User: How does a small protein grip a helical surface where greasy side chains lie among charged ones? The target is the exodeoxyribonuclease 7 small subunit from a Marinimicrobia bacterium.

Target sequence: MKNNKKPKNFEDALNELEKLSEMIQNDSTKLEQMVEIFERGTYLSKYCKNKLEDIDEKISLLVKENNIIEEKEIS

Starting binder, an 88-residue minibinder: MKKLKNLSKKERLLIELKEPLPRPKKDFHDKQIELHARIILKMMEKEGMSFEEAIEFLEKEFGSDADLFLQMKELKKKVEELEKEEKK

This is the structural model for those sequences.
């Protein structure tokens, strides 16, 4: 049974990825556990991608609203 | 006091928002690649699979959700690096 709980934030997701990498190095890890760890890692990666996309979108909106000079100064 | 004019627009906005700077997409990508490569290496060592057999097994279990074929070159390189580290 899969239990893909959403991480509380981006930092927790990264920390869990590191923890999973430590768990897989355990010599007693069985194939079924390897599959479970793989699935969780994939889920966490998607979560992190989505979080970064949300931040990029927020920044783009703020740039548009605040009229911040981008690199190009024509005037 | 002098403003730094060479900061990217994105970096200046993050400072003004008082939010932590976002970690690069590469940071979590690298962590995910390492995790998957370690799993593949473990499967090769404990189950006697080749790299390709491990990829096929995981793709069959997860289908397109794992992006394994898209990352195959990167994963193979990382597995080879990890193998060298374990060999003494």
């Amino acid at each position: 049974m899969k239990n893909n709980k959403k991480p509380k934030n981006f930092e927790d997701a990264l920390n869990e990825l590191e923890k999973l990498s430590e768990m897989i190095q355990n010599d007693s890890t069985k194939l079924e556990q390897m599959v479970e760890i793989f699935e969780r890692g994939t889920y966490l990666s998607k979560y992190c991608k989505n979080k970064l996309e949300d931040i990029d979108e927020k920044i783009s909106l703020l740039v548009k609203e605040n009229n911040i000079i981008e690199e190009k100064e024509i005037s | 006091m002098k403003k730094l004019k060479n900061l990217s627009k994105k970096e200046r906005l993050l400072i003004e928002l008082k939010e932590p700077l976002p970690r690069p997409k590469k940071d979590f990508h690298d962590k995910q690649i390492e995790l998957h490569a370690r799993i593949i290496l473990k499967m090769m060592e404990k189950e006697g699979m080749s790299f390709e057999e491990a990829i096929e097994f995981l793709e069959k279990e997860f289908g397109s959700d794992a992006d394994l074929f898209l990352q195959m070159k990167e994963l193979k390189k990382k597995v080879e690096e990890l193998e060298k580290e374990e060999k003494k």

Expert: It has to cover nonpolar patches without stranding charges away from water or a partner. The structures and outcomes described here are a model's predictions, plausible but never measured. Every edit is on the binder, and each design is compared with the template, meaning the best design so far.

User: Is R12L with A66L bad news for binding?

Expert: No, the prediction is neither good nor bad. Position 12, in the binder's first helix, has no steady contact as either residue. In the third helix, leucine at 66 reaches target F38 and T42, which alanine does not hold. That extra contact brings no evident gain, so the starting design remains the template.

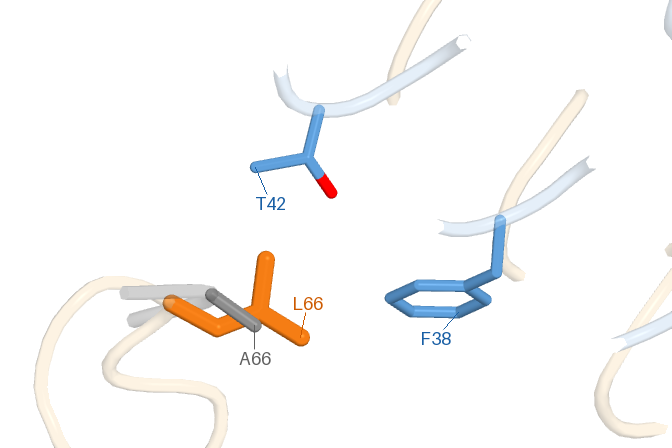
A66L beside target F38 and T42, with the old side chain gray, the new one orange and target residues blue. The close-ups each come from a single predicted structure, whose polar contacts are dashed; a bond that most other predictions lack is treated as absent in the text.

User: Is binding diminished in the design with L13A and L58K?

Expert: Yes, predicted binding is diminished, and the template stays. Binder L13 lies against target L62 and V63, while the smaller alanine meets I59 and L62. In the second helix, lysine at 58 still touches target F38, but brings a charge to an aromatic ring previously met by leucine. Either lost bulk or misplaced charge could be responsible.

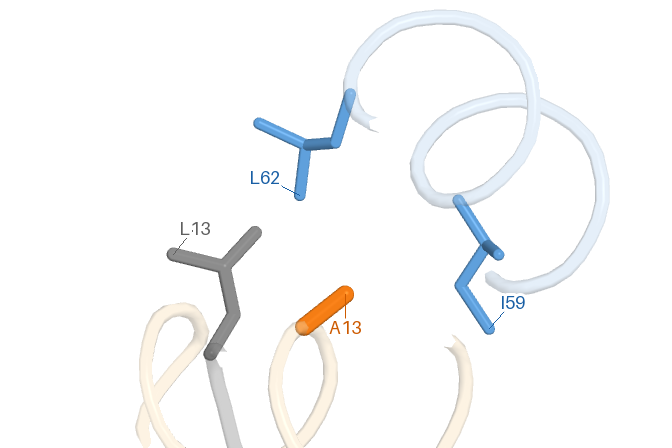
L13A with target I59 and L62, the old binder laid onto the new pose.

User: Assess whether L21K damages binding.

Expert: It doesn't; modelled binding is stable. Neither leucine nor lysine at this first-helix position holds the target steadily, so the new charge can probably stay in water. The edit is not kept.

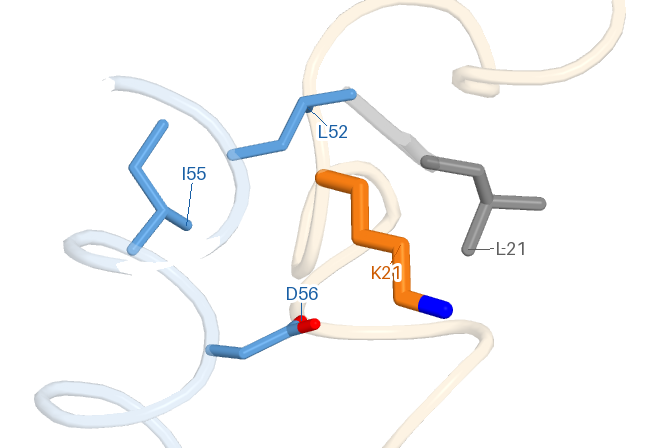
L21K near target L52, I55 and D56, the old binder laid onto the new pose.

User: Would Q32L make a stronger or a weaker candidate?

Expert: Neither; it is predicted to be equivalent. Glutamine in the first helix only grazes target S45, whereas leucine settles against it. A small polar serine offers little greasy surface to bury, which may be why the template stands.

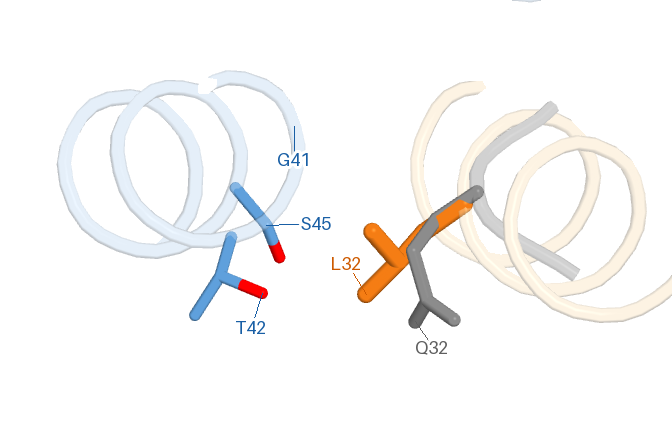
Q32L with target G41, T42 and S45.

User: Predict the consequence of R23Y with I39F for target engagement.

Expert: Probably no change in predicted engagement. Binder R23 rests on target F10 and L14 and forms a salt bridge with E11; tyrosine keeps none of this. Phenylalanine at 39 retains target I24 and F38 and trades I37 for M34. The pose shifts, bringing binder P24 onto target F10 and binder D27 onto target L14, so gains may offset losses. Neither edit is kept.

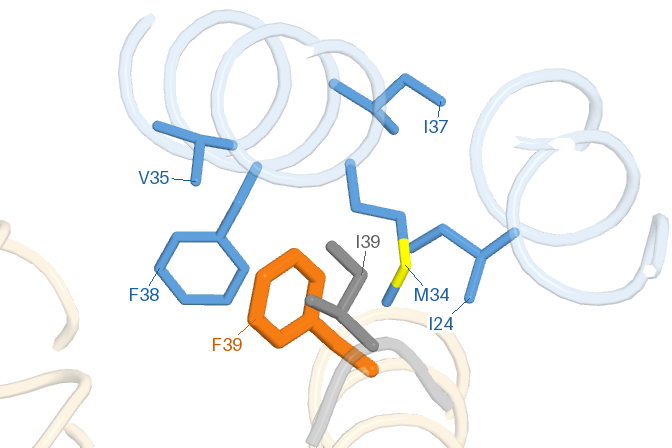
I39F among target I24, M34, V35, I37 and F38.

User: Is it correct to say that P24R outperforms the template?

Expert: Correct; it is predicted to outperform it by a wide margin. In the template, this first-helix proline has no steady contact. Arginine lies against target F10 and pairs with target E11, a natural match for a long side chain with a positive tip. The pose also shifts, with binder L14 gaining target L62 and V63. Proline lacks the backbone hydrogen that helices use, so its removal may help too. P24R becomes the template.

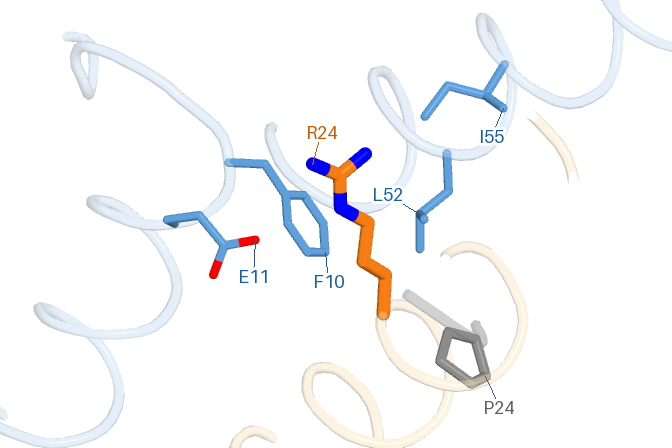
P24R with target F10, E11, L52 and I55, the old binder laid onto the new pose.

User: Is E11Y with F62H bad news for binding?

Expert: No, it is computed to be neutral. Binder position 11 only brushes target N66 as either residue. In the second helix, binder F62 covers target V35, F38 and E39. Histidine lets go of V35 but adds a hydrogen bond to E39, possibly an even exchange. The template is unchanged.

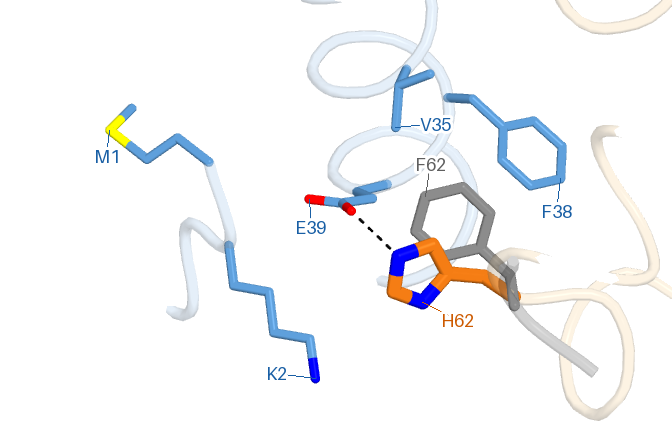
F62H with target V35, F38 and E39.

User: Is binding diminished by K18V with F62R?

Expert: No, it is expected to be undiminished. In the first helix, valine at 18 leans on target I59 as lysine does. Arginine at 62 keeps target F38 and E39 and loses V35, forming no salt bridge despite the neighboring acid. Both positions appear tolerant, and neither edit is carried forward.

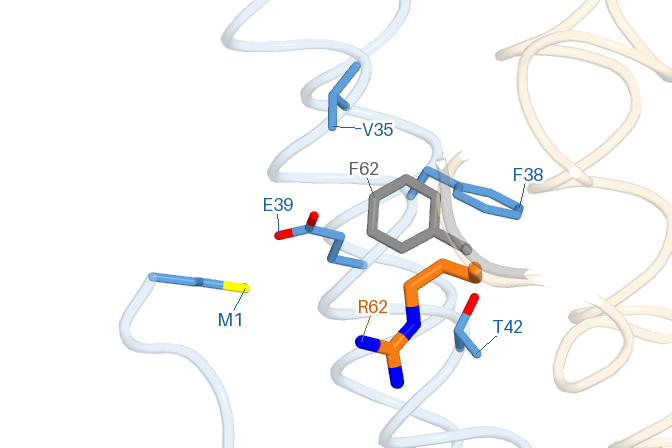
F62R with target V35, F38, E39 and T42.

User: Assess whether K18R damages binding.

Expert: It doesn't; binding holds steady in the prediction. Arginine also rests on target I59. Since lysine, valine and arginine all manage this, the contact likely needs only some hydrocarbon surface. The template keeps its lysine.

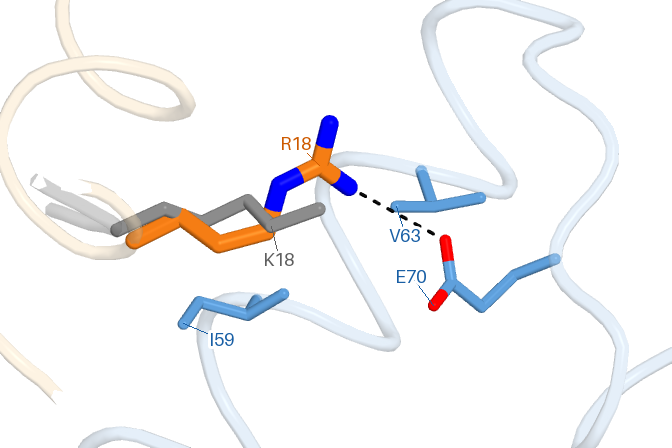
K18R near target I59, V63 and E70.

User: Would L7S with L35K be a stronger or a weaker candidate?

Expert: Much weaker, the predictions suggest. Binder L7 sits in a loop without steady contact, and serine there just skims target N66. Binder L35, in the first helix, nestles against target L20 and S21, while lysine only grazes L17, E18 and S21. The pose shifts, and binder R24 loses both target F10 and E11. A charge in place of a well-packed leucine is the likelier cause, though the edits are not tested apart. Both are discarded.

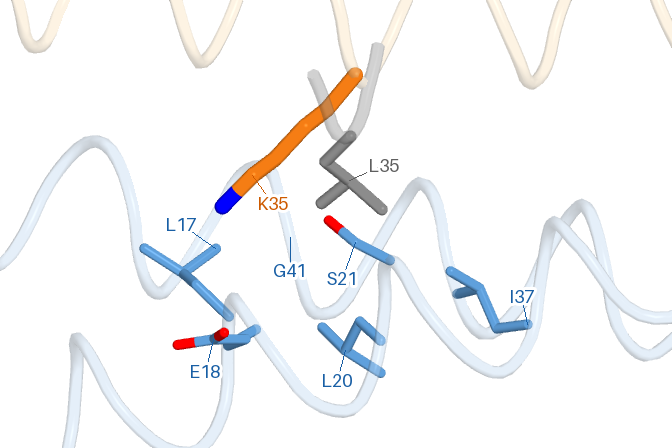
L35K among target L17, E18, L20, S21, I37 and G41.

User: Predict the consequence of R24W for target engagement.

Expert: Engagement is expected to stay about the same. Tryptophan gives up the salt bridge to target E11, keeps F10 and adds I55. The bridge therefore seems dispensable, at least with a large ring in its place. Arginine stays in the template.

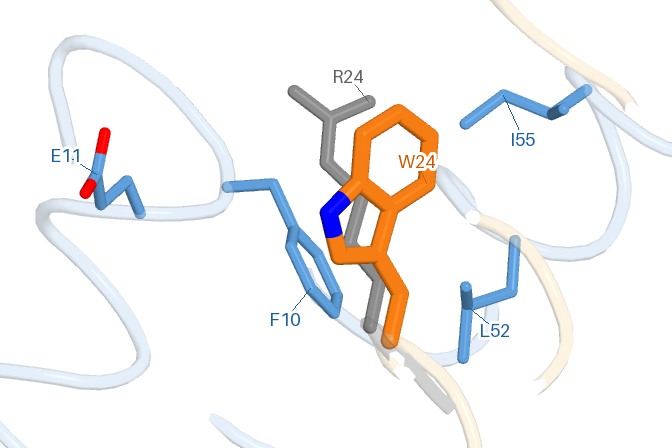
R24W with target F10, E11, L52 and I55.

User: Is it correct to say that K10P with L68E outperforms the template?

Expert: Correct; predicted binding improves. Near the start of the first helix, where proline is more easily accommodated, P10 keeps lysine's contact with target N66 but loses its salt bridge to E65. In the third helix, position 68 exchanges leucine's contact with target F38 for a salt bridge to K49, taking over from binder D67. Binder F69 also gains target T42 and S45, and binder L35 gains G41. A better-seated third helix could explain the gain, but neither edit can claim it alone. Both join the template.

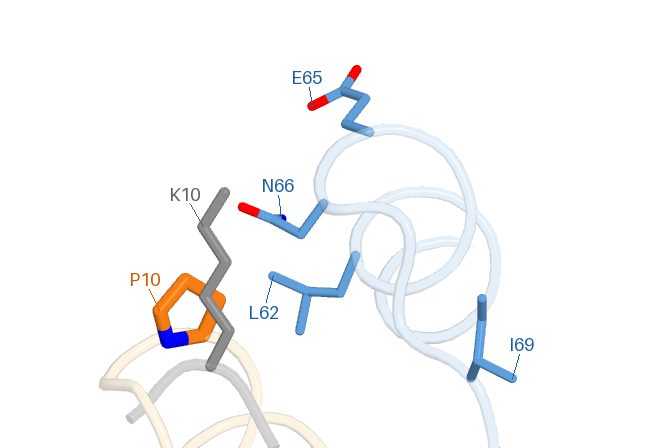
K10P near target L62, E65, N66 and I69.

User: Is R24K bad news for binding?

Expert: No, the model makes it neither good nor bad. Lysine stays on target F10 without bridging to E11. Arginine, tryptophan and lysine thus share the F10 contact, but proline also makes it in the R23Y and I39F design without a net gain. Having a larger, more helix-friendly residue here may matter as well. The template keeps arginine.

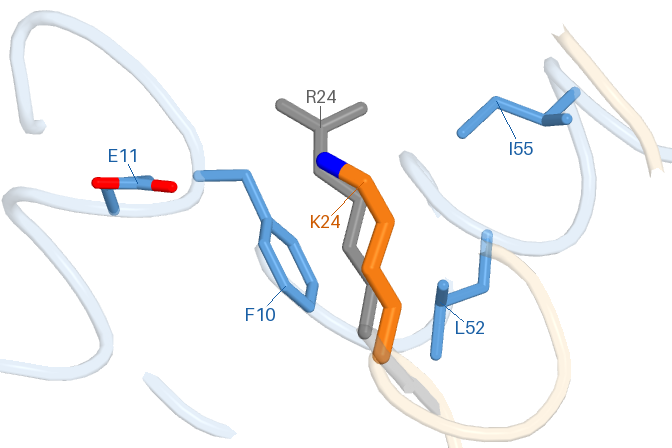
R24K with target F10, E11, L52 and I55.

User: Is binding diminished in the F62W design?

Expert: No, modelled binding is undiminished. Like histidine and arginine, tryptophan holds target F38 and E39 and releases V35. The V35 contact looks optional for this position, and the larger ring earns no place in the template.

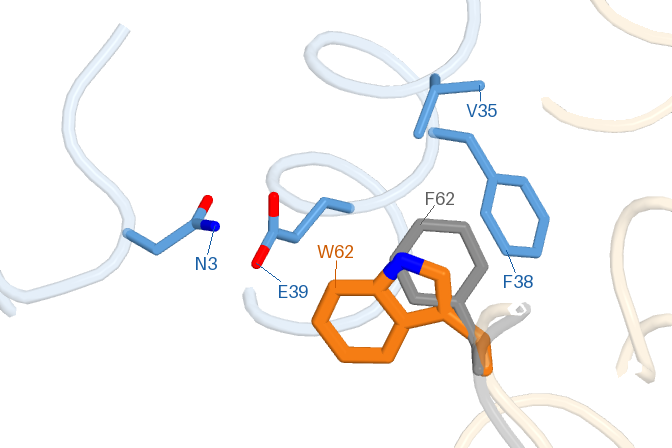
F62W with target V35, F38 and E39.

User: Assess whether L58M damages binding.

Expert: It doesn't; predicted binding is stable. Methionine preserves leucine's contact with target F38 and extends to V35. A flexible nonpolar side chain seems to suit this greasy patch about equally well, and the template is retained.

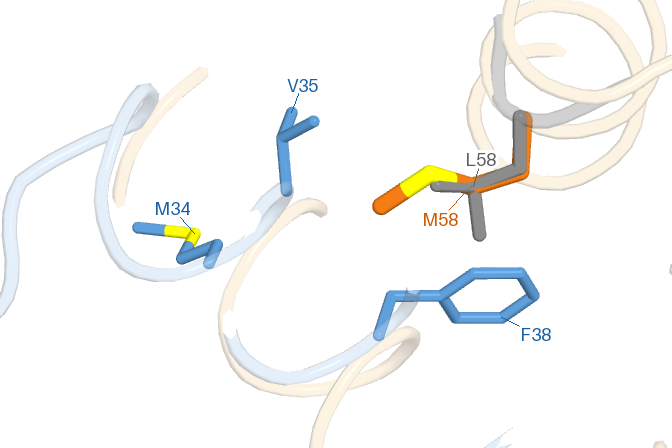
L58M with target M34, V35 and F38.

User: Would L21K with K25R be a stronger or a weaker candidate?

Expert: Weaker, according to the prediction. In the current template, binder L21 rests on target I55, and lysine loses that contact. Arginine at 25 preserves lysine's packing on target L52 and its salt bridge with D56. Elsewhere, binder K18 leaves target I59. L21K is neutral in the starting design, where the leucine has no steady partner, so it may cost something now that there is one. K25R could also contribute, and neither is kept.

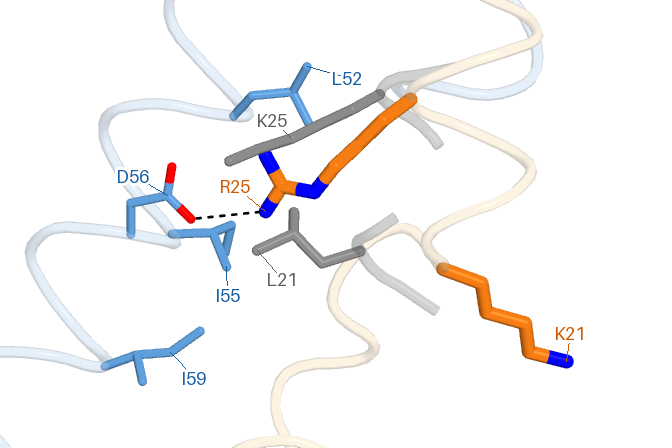
K25R and L21K near target L52, I55, D56 and I59.

User: Which design is best overall, and what does this target want from a binder?

Expert: The best carries K10P, P24R and L68E. It is predicted to bind far better than the starting design, and its modelled interface is confident.

Final binder: MKKLKNLSKPERLLIELKEPLPRRKKDFHDKQIELHARIILKMMEKEGMSFEEAIEFLEKEFGSDADEFLQMKELKKKVEELEKEEKK

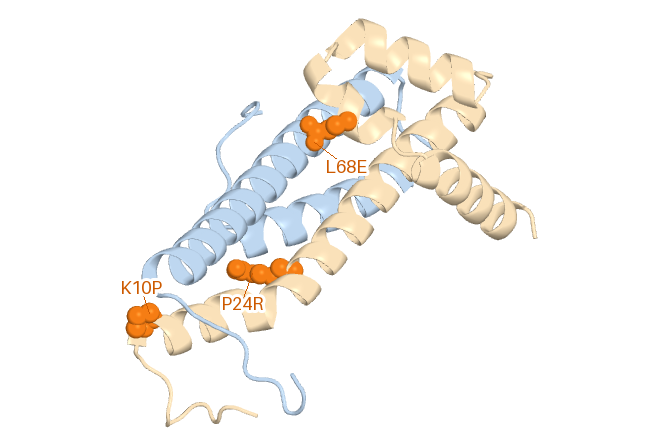
The final complex, with the target pale blue, the binder pale orange and the side chains that differ from the start as orange spheres.

The predictions favor a long first helix with nonpolar side chains along the target's greasy stripe. Binder L13, L14, L17 and L21 cover the stretch from target I55 to V63, binder F28 sits among target L14, L17, C48 and L52, and binder L35 and I39 meet target L20, I24, I37 and F38. From the other helices, binder F57, L58, F62 and L70 cover the patch around target V35 and F38. Several of these roles rest on contacts alone, since the positions are never edited.

At binder position 24, the model favors arginine over proline beside target F10, with lysine or tryptophan doing as well as arginine. Charges fit where they have partners: binder K25 with target D56, K42 with target D27, D65 with target K46 and E68 with target K49. The last of these is favored in combination with P10. Binder positions 18 and 62 accept varied side chains, and extra nonpolar contact at 32 or 66 shows no benefit.

The predictions argue against lysine in place of leucines that touch the target, at binder positions 35, 58 and 21, and against shrinking binder L13. Each of these warnings comes from a pair of edits, so the blame on any single position remains an inference.